# Side-chain substitutions in a minibinder against elongation factor P

The site considered here on elongation factor P from Cytophagales poses a problem of mixed chemistry. Its strands expose aromatic and aliphatic side chains among glutamines and glutamates, so a binder must cover nonpolar surface while offsetting the cost of taking water from any polar groups it buries.

The target sequence is: MATTADLSRGAFLRIEGELGQVLDWEHVTPNKTGALYHVKLRNVRTGKLMQMRFRSGESIDLERVELKDMQFIYKEGNALACMDAETFEQIFIDEKLIGDPIRFLKEGMIIEISFDSNDTAIFAEIPNFVELLITYTEPGIKGDTATNSMKAATLETGAEVRVPLFVENDQKIRVDTRDGSYIERVK

The starting design, a helical minibinder of 63 residues, is: QSEAARAFEELLREAGGDEKLRRFALAFMELQLEKLESGEISPEEFERMIRKFAEVFRRRLRQ

Predicted complex (target, then binder):
């Protein structure tokens, strides 16, 4: 039985059927009421922030989460076909588990999938940095207007990003999938 | 031309009209071919991966 002593950042709590990831917590000792834990959580399903209070020593429902790296093989509709490279176990996950970064997902990339204690996929992440081919960008434009040194580029996945003016079609670039920013050209 | 290629062809034959398995298998093969052509994997790694994939899925089909 887990208690507040078992709290850690990044752990998962089950609260009335919902799963929340612990972002932070604070142990406070008010005057006579005893020690409390103020826990900040992010709801896994909705992404919304919430706060909970627990008495020190109170039972909490820690969810055991298993992480697996799986290879993305193909997409059909909103389902992603993934496979464990060692066991060849295959699963299909909903693209919503990845969210906006999915626009940078390419076949063959490794996805880190989080599974709850019922072996249900609850969260998935693509790599923070990926290397993708530019399929279209405007030819090199003189870049020195006072306000703009970047131009739009379309990646092989269909995503649009901003790149420096020296970047050309058919070049591969490294992109930060968390915010879509250009990092560097790849040789 | 190899044992891996033969095993993969046998998998597709045994899968028959199972379109999901066939699509999965063909997509997997295309991905491995791209890795081989780019040099990301060696011919030995390619052969091993294809053979293992085919053997695992053929075994599951027999269940």

All structures are computed rather than measured, as is every judgment that a substitution strengthens, weakens or maintains binding.

At the start, binder helix 2 lies across target I73, Y74 and M83, while helix 3 gathers around target F88. Each new design is made from the working design, the best one up to that point.

## F24L+L36E

With F24L+L36E, the binder is predicted to bind more weakly than the starting design. On helix 2, F24 packs against target I73, Y74, A81, M83 and Q90, whereas L36 has no lasting contact. The variant cannot be placed reliably on the target, and the effects of a smaller side chain and a new charge cannot be separated. Neither substitution is kept.

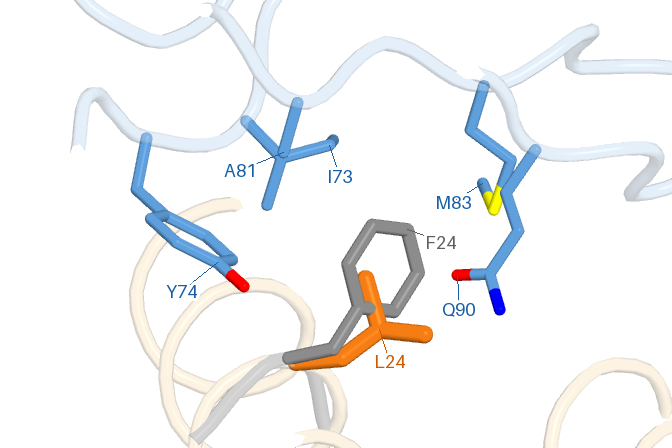
F24L is overlaid on the earlier pose, with the old side chain gray, the new one orange, and target I73, Y74, A81, M83 and Q90 blue. Only one of the repeated predictions is pictured each time, with dashes for its possible hydrogen bonds; the description keeps to bonds found in a majority of the models.

## K20I

K20I leaves computed binding about the same. The helix 2 lysine only grazes target Y74, while isoleucine rests against target F92. This nonpolar contact brings no evident gain, and K20 stays.

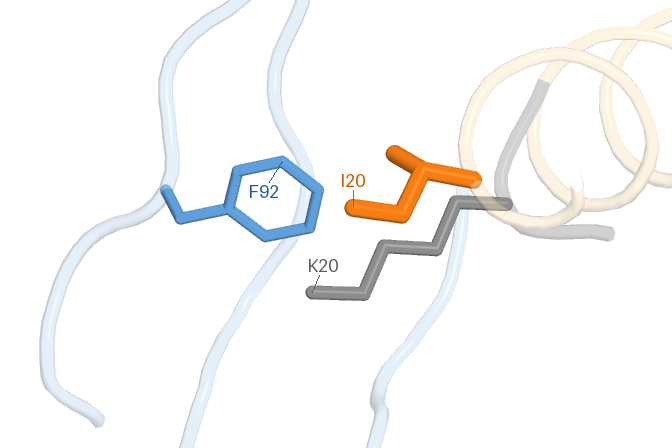
K20I is shown with target F92.

## L31F+F57W

L31F+F57W scores below the working design and is set aside. L31 on helix 2 fits against target I73, E107 and G108, and F57 on helix 3 lies on target Q90. Both replacements are bulkier, so crowding is plausible, but without a dependable model of the complex neither can be singled out.

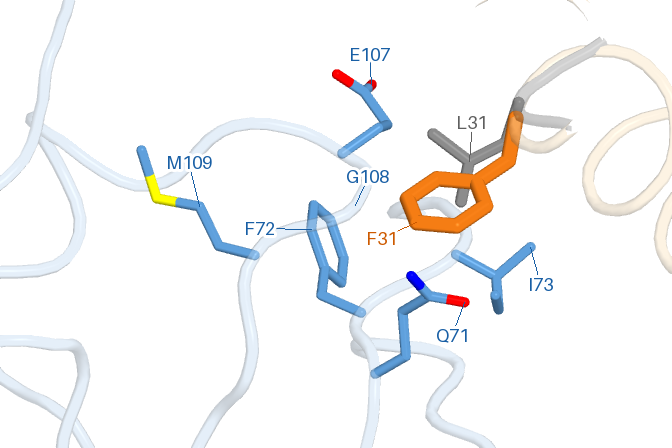
L31F is overlaid on the earlier pose beside target Q71, F72, I73, E107, G108 and M109.

## A27V

Computed binding goes down with A27V. The helix 2 alanine lightly touches target I73 and Y74, and the valine variant has no reliable pose. Its branched side chain may need more room than is available, or may suit the helix less well. Alanine is retained.

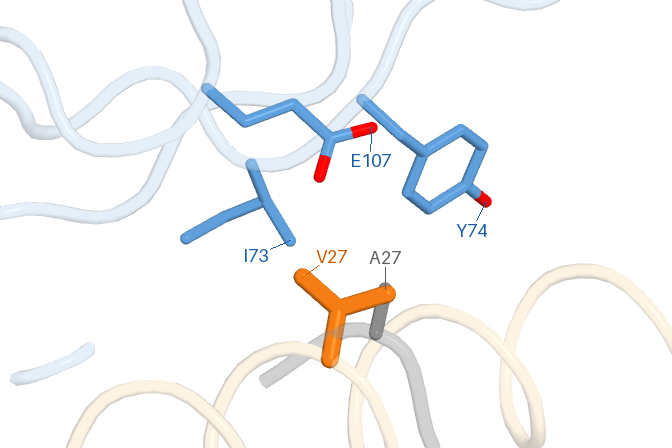
A27V is shown with target I73, Y74 and E107.

## F57K

The F57K design is predicted to bind more tightly. Where phenylalanine simply lies against target Q90, lysine donates hydrogen bonds to Q90 and to the backbone of target F88, suggesting that this edge of the site suits a polar donor. The gain comes despite losses elsewhere: binder F28 leaves target F88, and binder K52 and R60 lose hydrogen bonds to the target backbone at E86 and F88, respectively. F57K enters the working design.

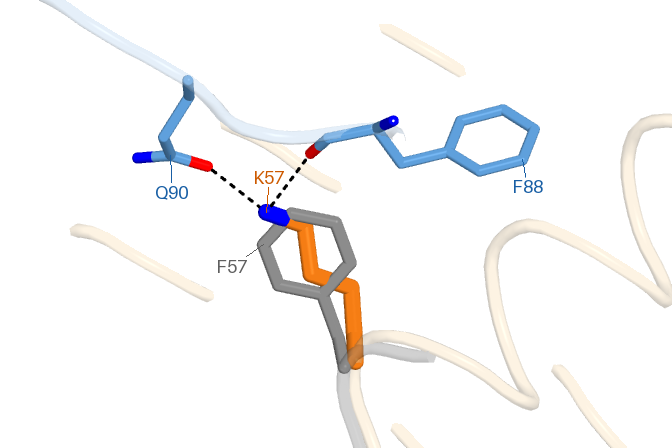
F57K is shown with target F88 and Q90.

## R23K+F53L

R23K+F53L lowers computed binding. On helix 2, lysine preserves the arginine's packing against target Y74 and E76 and its salt bridge to E76. On helix 3, F53 touches target M83 and F88, but leucine reaches only F88. Reduced coverage of M83 may explain the decline, even though binder F28 regains target F88, but neither substitution is isolated here. Both are dropped.

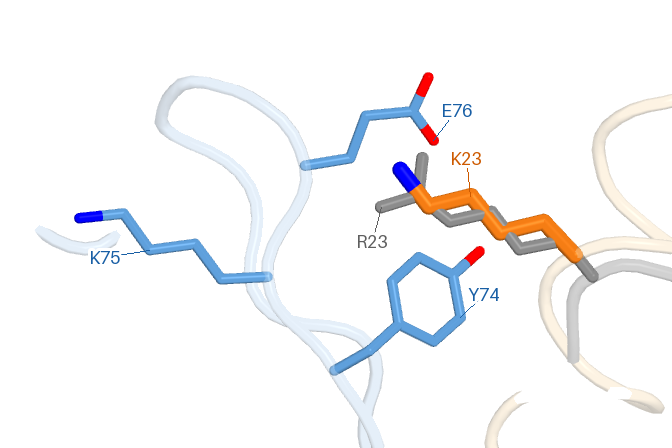
R23K is shown with target Y74, K75 and E76.

## F28Y+L31Y

F28Y+L31Y scores far below the working design and is discarded. Beforehand, these helix 2 residues meet target M83 (from F28) and target Q71, E107 and G108 (from L31). Afterward, no trustworthy pose emerges. A large ring in place of leucine, or a hydroxyl buried without a partner, could be responsible.

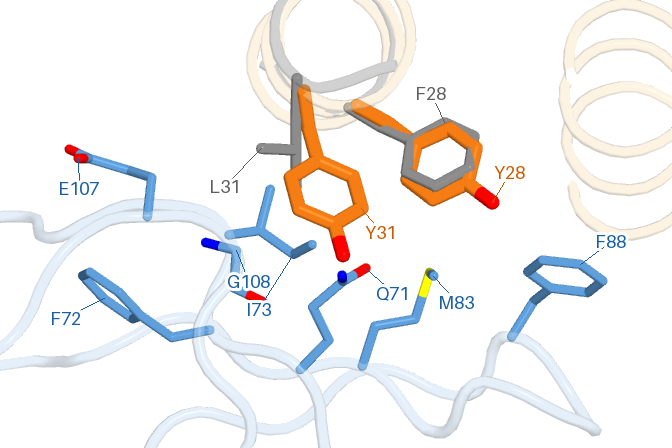
L31Y and F28Y are overlaid on the earlier pose near target Q71, I73, M83, F88, E107 and G108.

## R60Y

The R60Y design is predicted to bind more weakly. In the working design, R60 on helix 3 forms a salt bridge with target E89, whereas the neutral tyrosine finds no steady partner. Loss of the charge pair is the likely cost, and R60 stays.

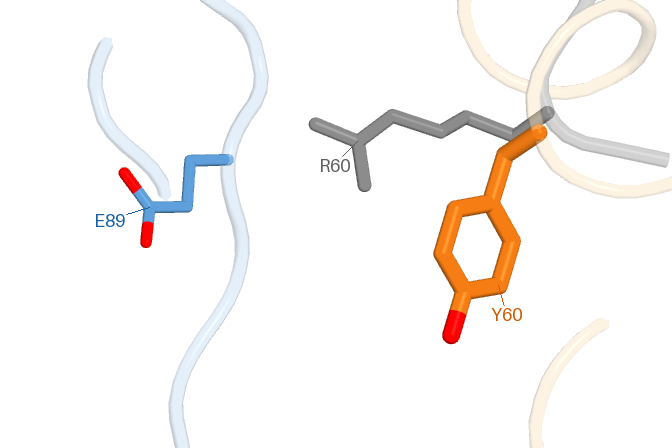
R60Y is shown with target E89.

## F24L

F24L alone raises computed binding and is carried forward. Leucine gives up target A81 but still meets I73, Y74, M83 and Q90. Binder K20, L31 and K57 gain packing against target F92, I73 and F88, respectively, although K57 loses its hydrogen bond to Q90. The smaller side chain may let the helices settle more closely onto the strands. The earlier decline with F24L+L36E may therefore reflect L36E, or the different setting when position 57 still held phenylalanine.

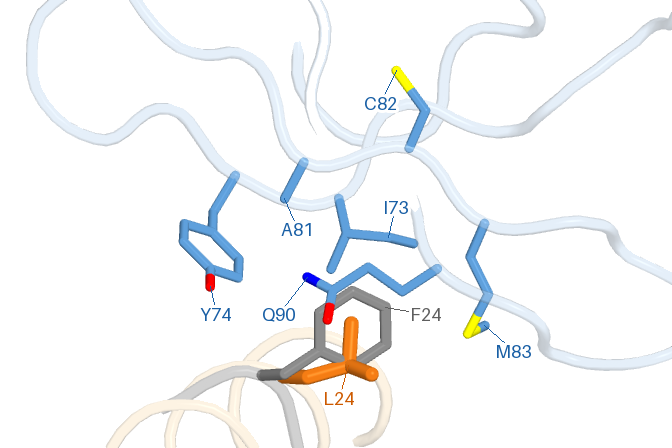
F24L is shown with target I73, Y74, A81, C82, M83 and Q90.

## E10Q

E10Q scores about level with the working design. Neither glutamate nor glutamine at this helix 1 position holds a contact with the target, which probably explains why removing the charge matters little. E10 remains.

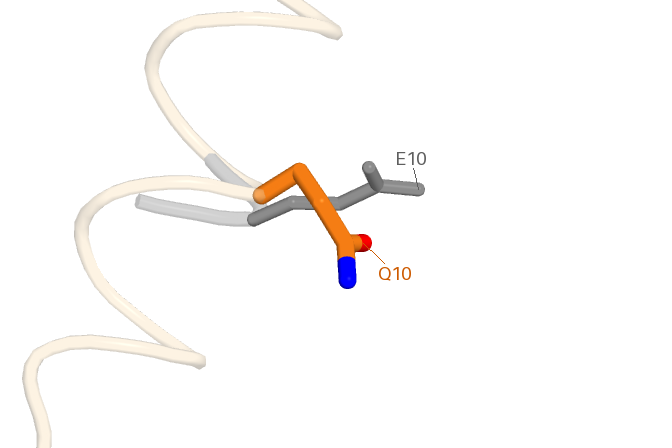
E10Q is shown with no target residue near enough to draw.

## F28Y

Computed binding is essentially unchanged by F28Y, which is not adopted. Tyrosine keeps the contact with target M83 and adds target F88. Binder K52 regains its hydrogen bond to the backbone of target E86, but binder M49 leaves F88, so the changes may cancel. This tolerance points to L31Y as the likelier liability in F28Y+L31Y, although the working design has since changed.

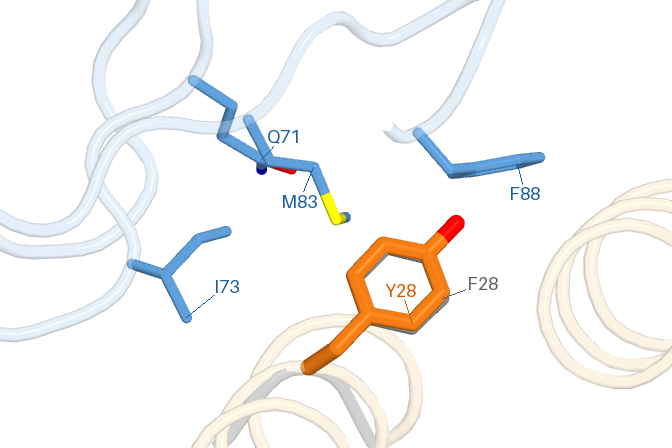
F28Y is shown with target Q71, I73, M83 and F88.

## R23K

With R23K alone, the binder is predicted to bind about as tightly as before. Lysine retains the packing against target Y74 and the salt bridge to target E76. A hydrogen bond to the backbone of target K75 disappears, as does the contact of binder A27 with Y74, at little apparent cost. R23 stays, and F53L now seems the likelier cause of the decline with R23K+F53L.

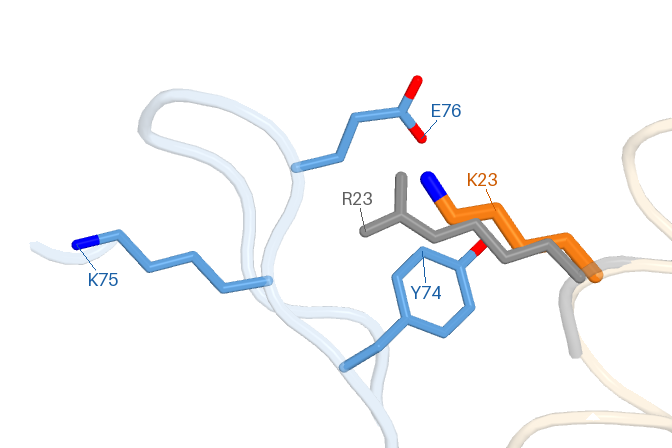
R23K is shown with target Y74, K75 and E76.

## L24V+M49G

Computed binding falls sharply with L24V+M49G, and the pair is rejected. L24 covers target I73, Y74, M83 and Q90, and M49 on helix 3 leans on target F88. The variant has no convincing bound arrangement. Valine may be too short for its patch, while glycine removes a side chain and tends to destabilize helices, so either could contribute.

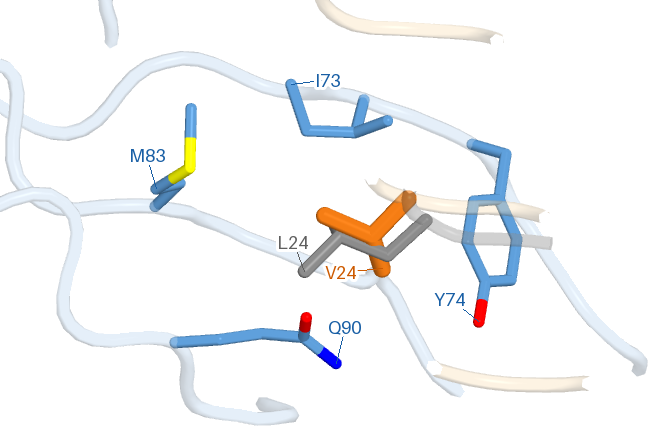
L24V is shown with target I73, Y74, M83 and Q90.

## K35F+V56A

K35F+V56A scores above the working design and replaces it. On helix 2, K35 merely brushes target Q71, whereas phenylalanine packs against target G108, where the absence of a side chain can let a ring approach the backbone. On helix 3, V56 presses on target F88, while alanine only skims T87 and F88. Binder L31 also shifts from target I73 to Q71. The new ring contact is a plausible source of the gain, but extra room near F88 could also help, so the credit belongs to the pair.

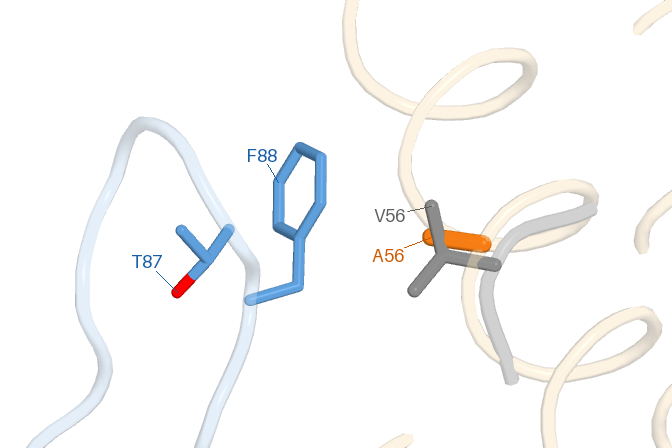
V56A is shown with target T87 and F88.

## F35Y

F35Y makes little difference to computed binding. Packing against target G108 gives way to glancing contacts with Q71, E107 and G108, and binder L31 loses target Q71. These looser contacts do not explain the unchanged outcome. F35 is retained.

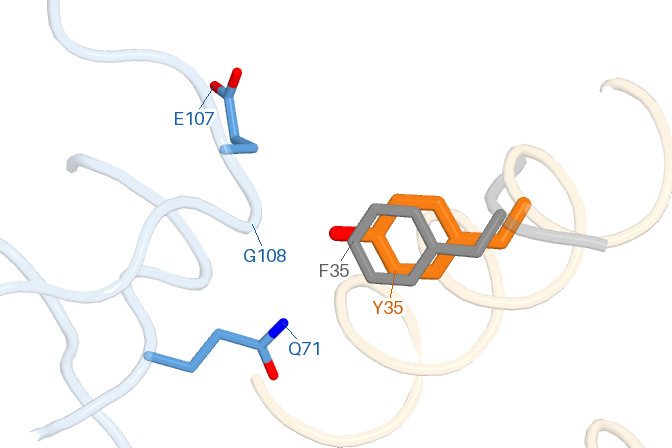
F35Y is shown with target Q71, E107 and G108.

## F24L+K35F+V56A+F57K

The best design overall carries F24L+K35F+V56A+F57K and is predicted to bind far more tightly than the starting design, with a confidently modelled interface.

Its sequence is: QSEAARAFEELLREAGGDEKLRRLALAFMELQLEFLESGEISPEEFERMIRKFAEAKRRRLRQ

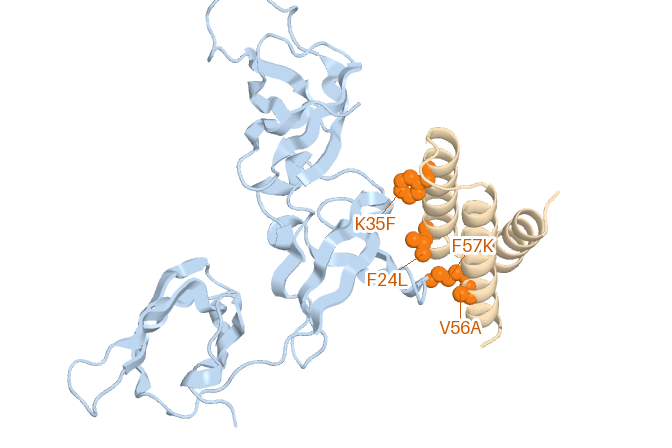
The final complex is shown with the target pale blue, the binder pale orange, and side chains that differ from the start as orange spheres.

## What the target asks of a binder

The predictions favor a nonpolar center with carefully sized side chains. On binder helix 2, this means leucine at 24 against target I73, Y74, M83 and Q90, alanine at 27 beside Y74, an aromatic ring at 28 on M83, and leucine at 31 near E107 and G108. Phenylalanine or tyrosine at 35 is favored in combination with alanine at 56. On helix 3, M49 and F53 cover target F88, with F53 also reaching M83.

Around this center, the predictions favor basic residues: lysine at 57 to donate a hydrogen bond to the backbone of target F88, arginine at 60 to pair with target E89, and arginine or lysine at 23 near target Y74 and E76. Binder positions 10 and 20 tolerate the substitutions tried. The computed outcomes argue against valine at 27 and tyrosine at 60. Less certainly, because the evidence comes from paired substitutions, they also argue against aromatic rings at 31, tryptophan at 57, glutamate at 36, and shortening 24 to valine, 49 to glycine or 53 to leucine.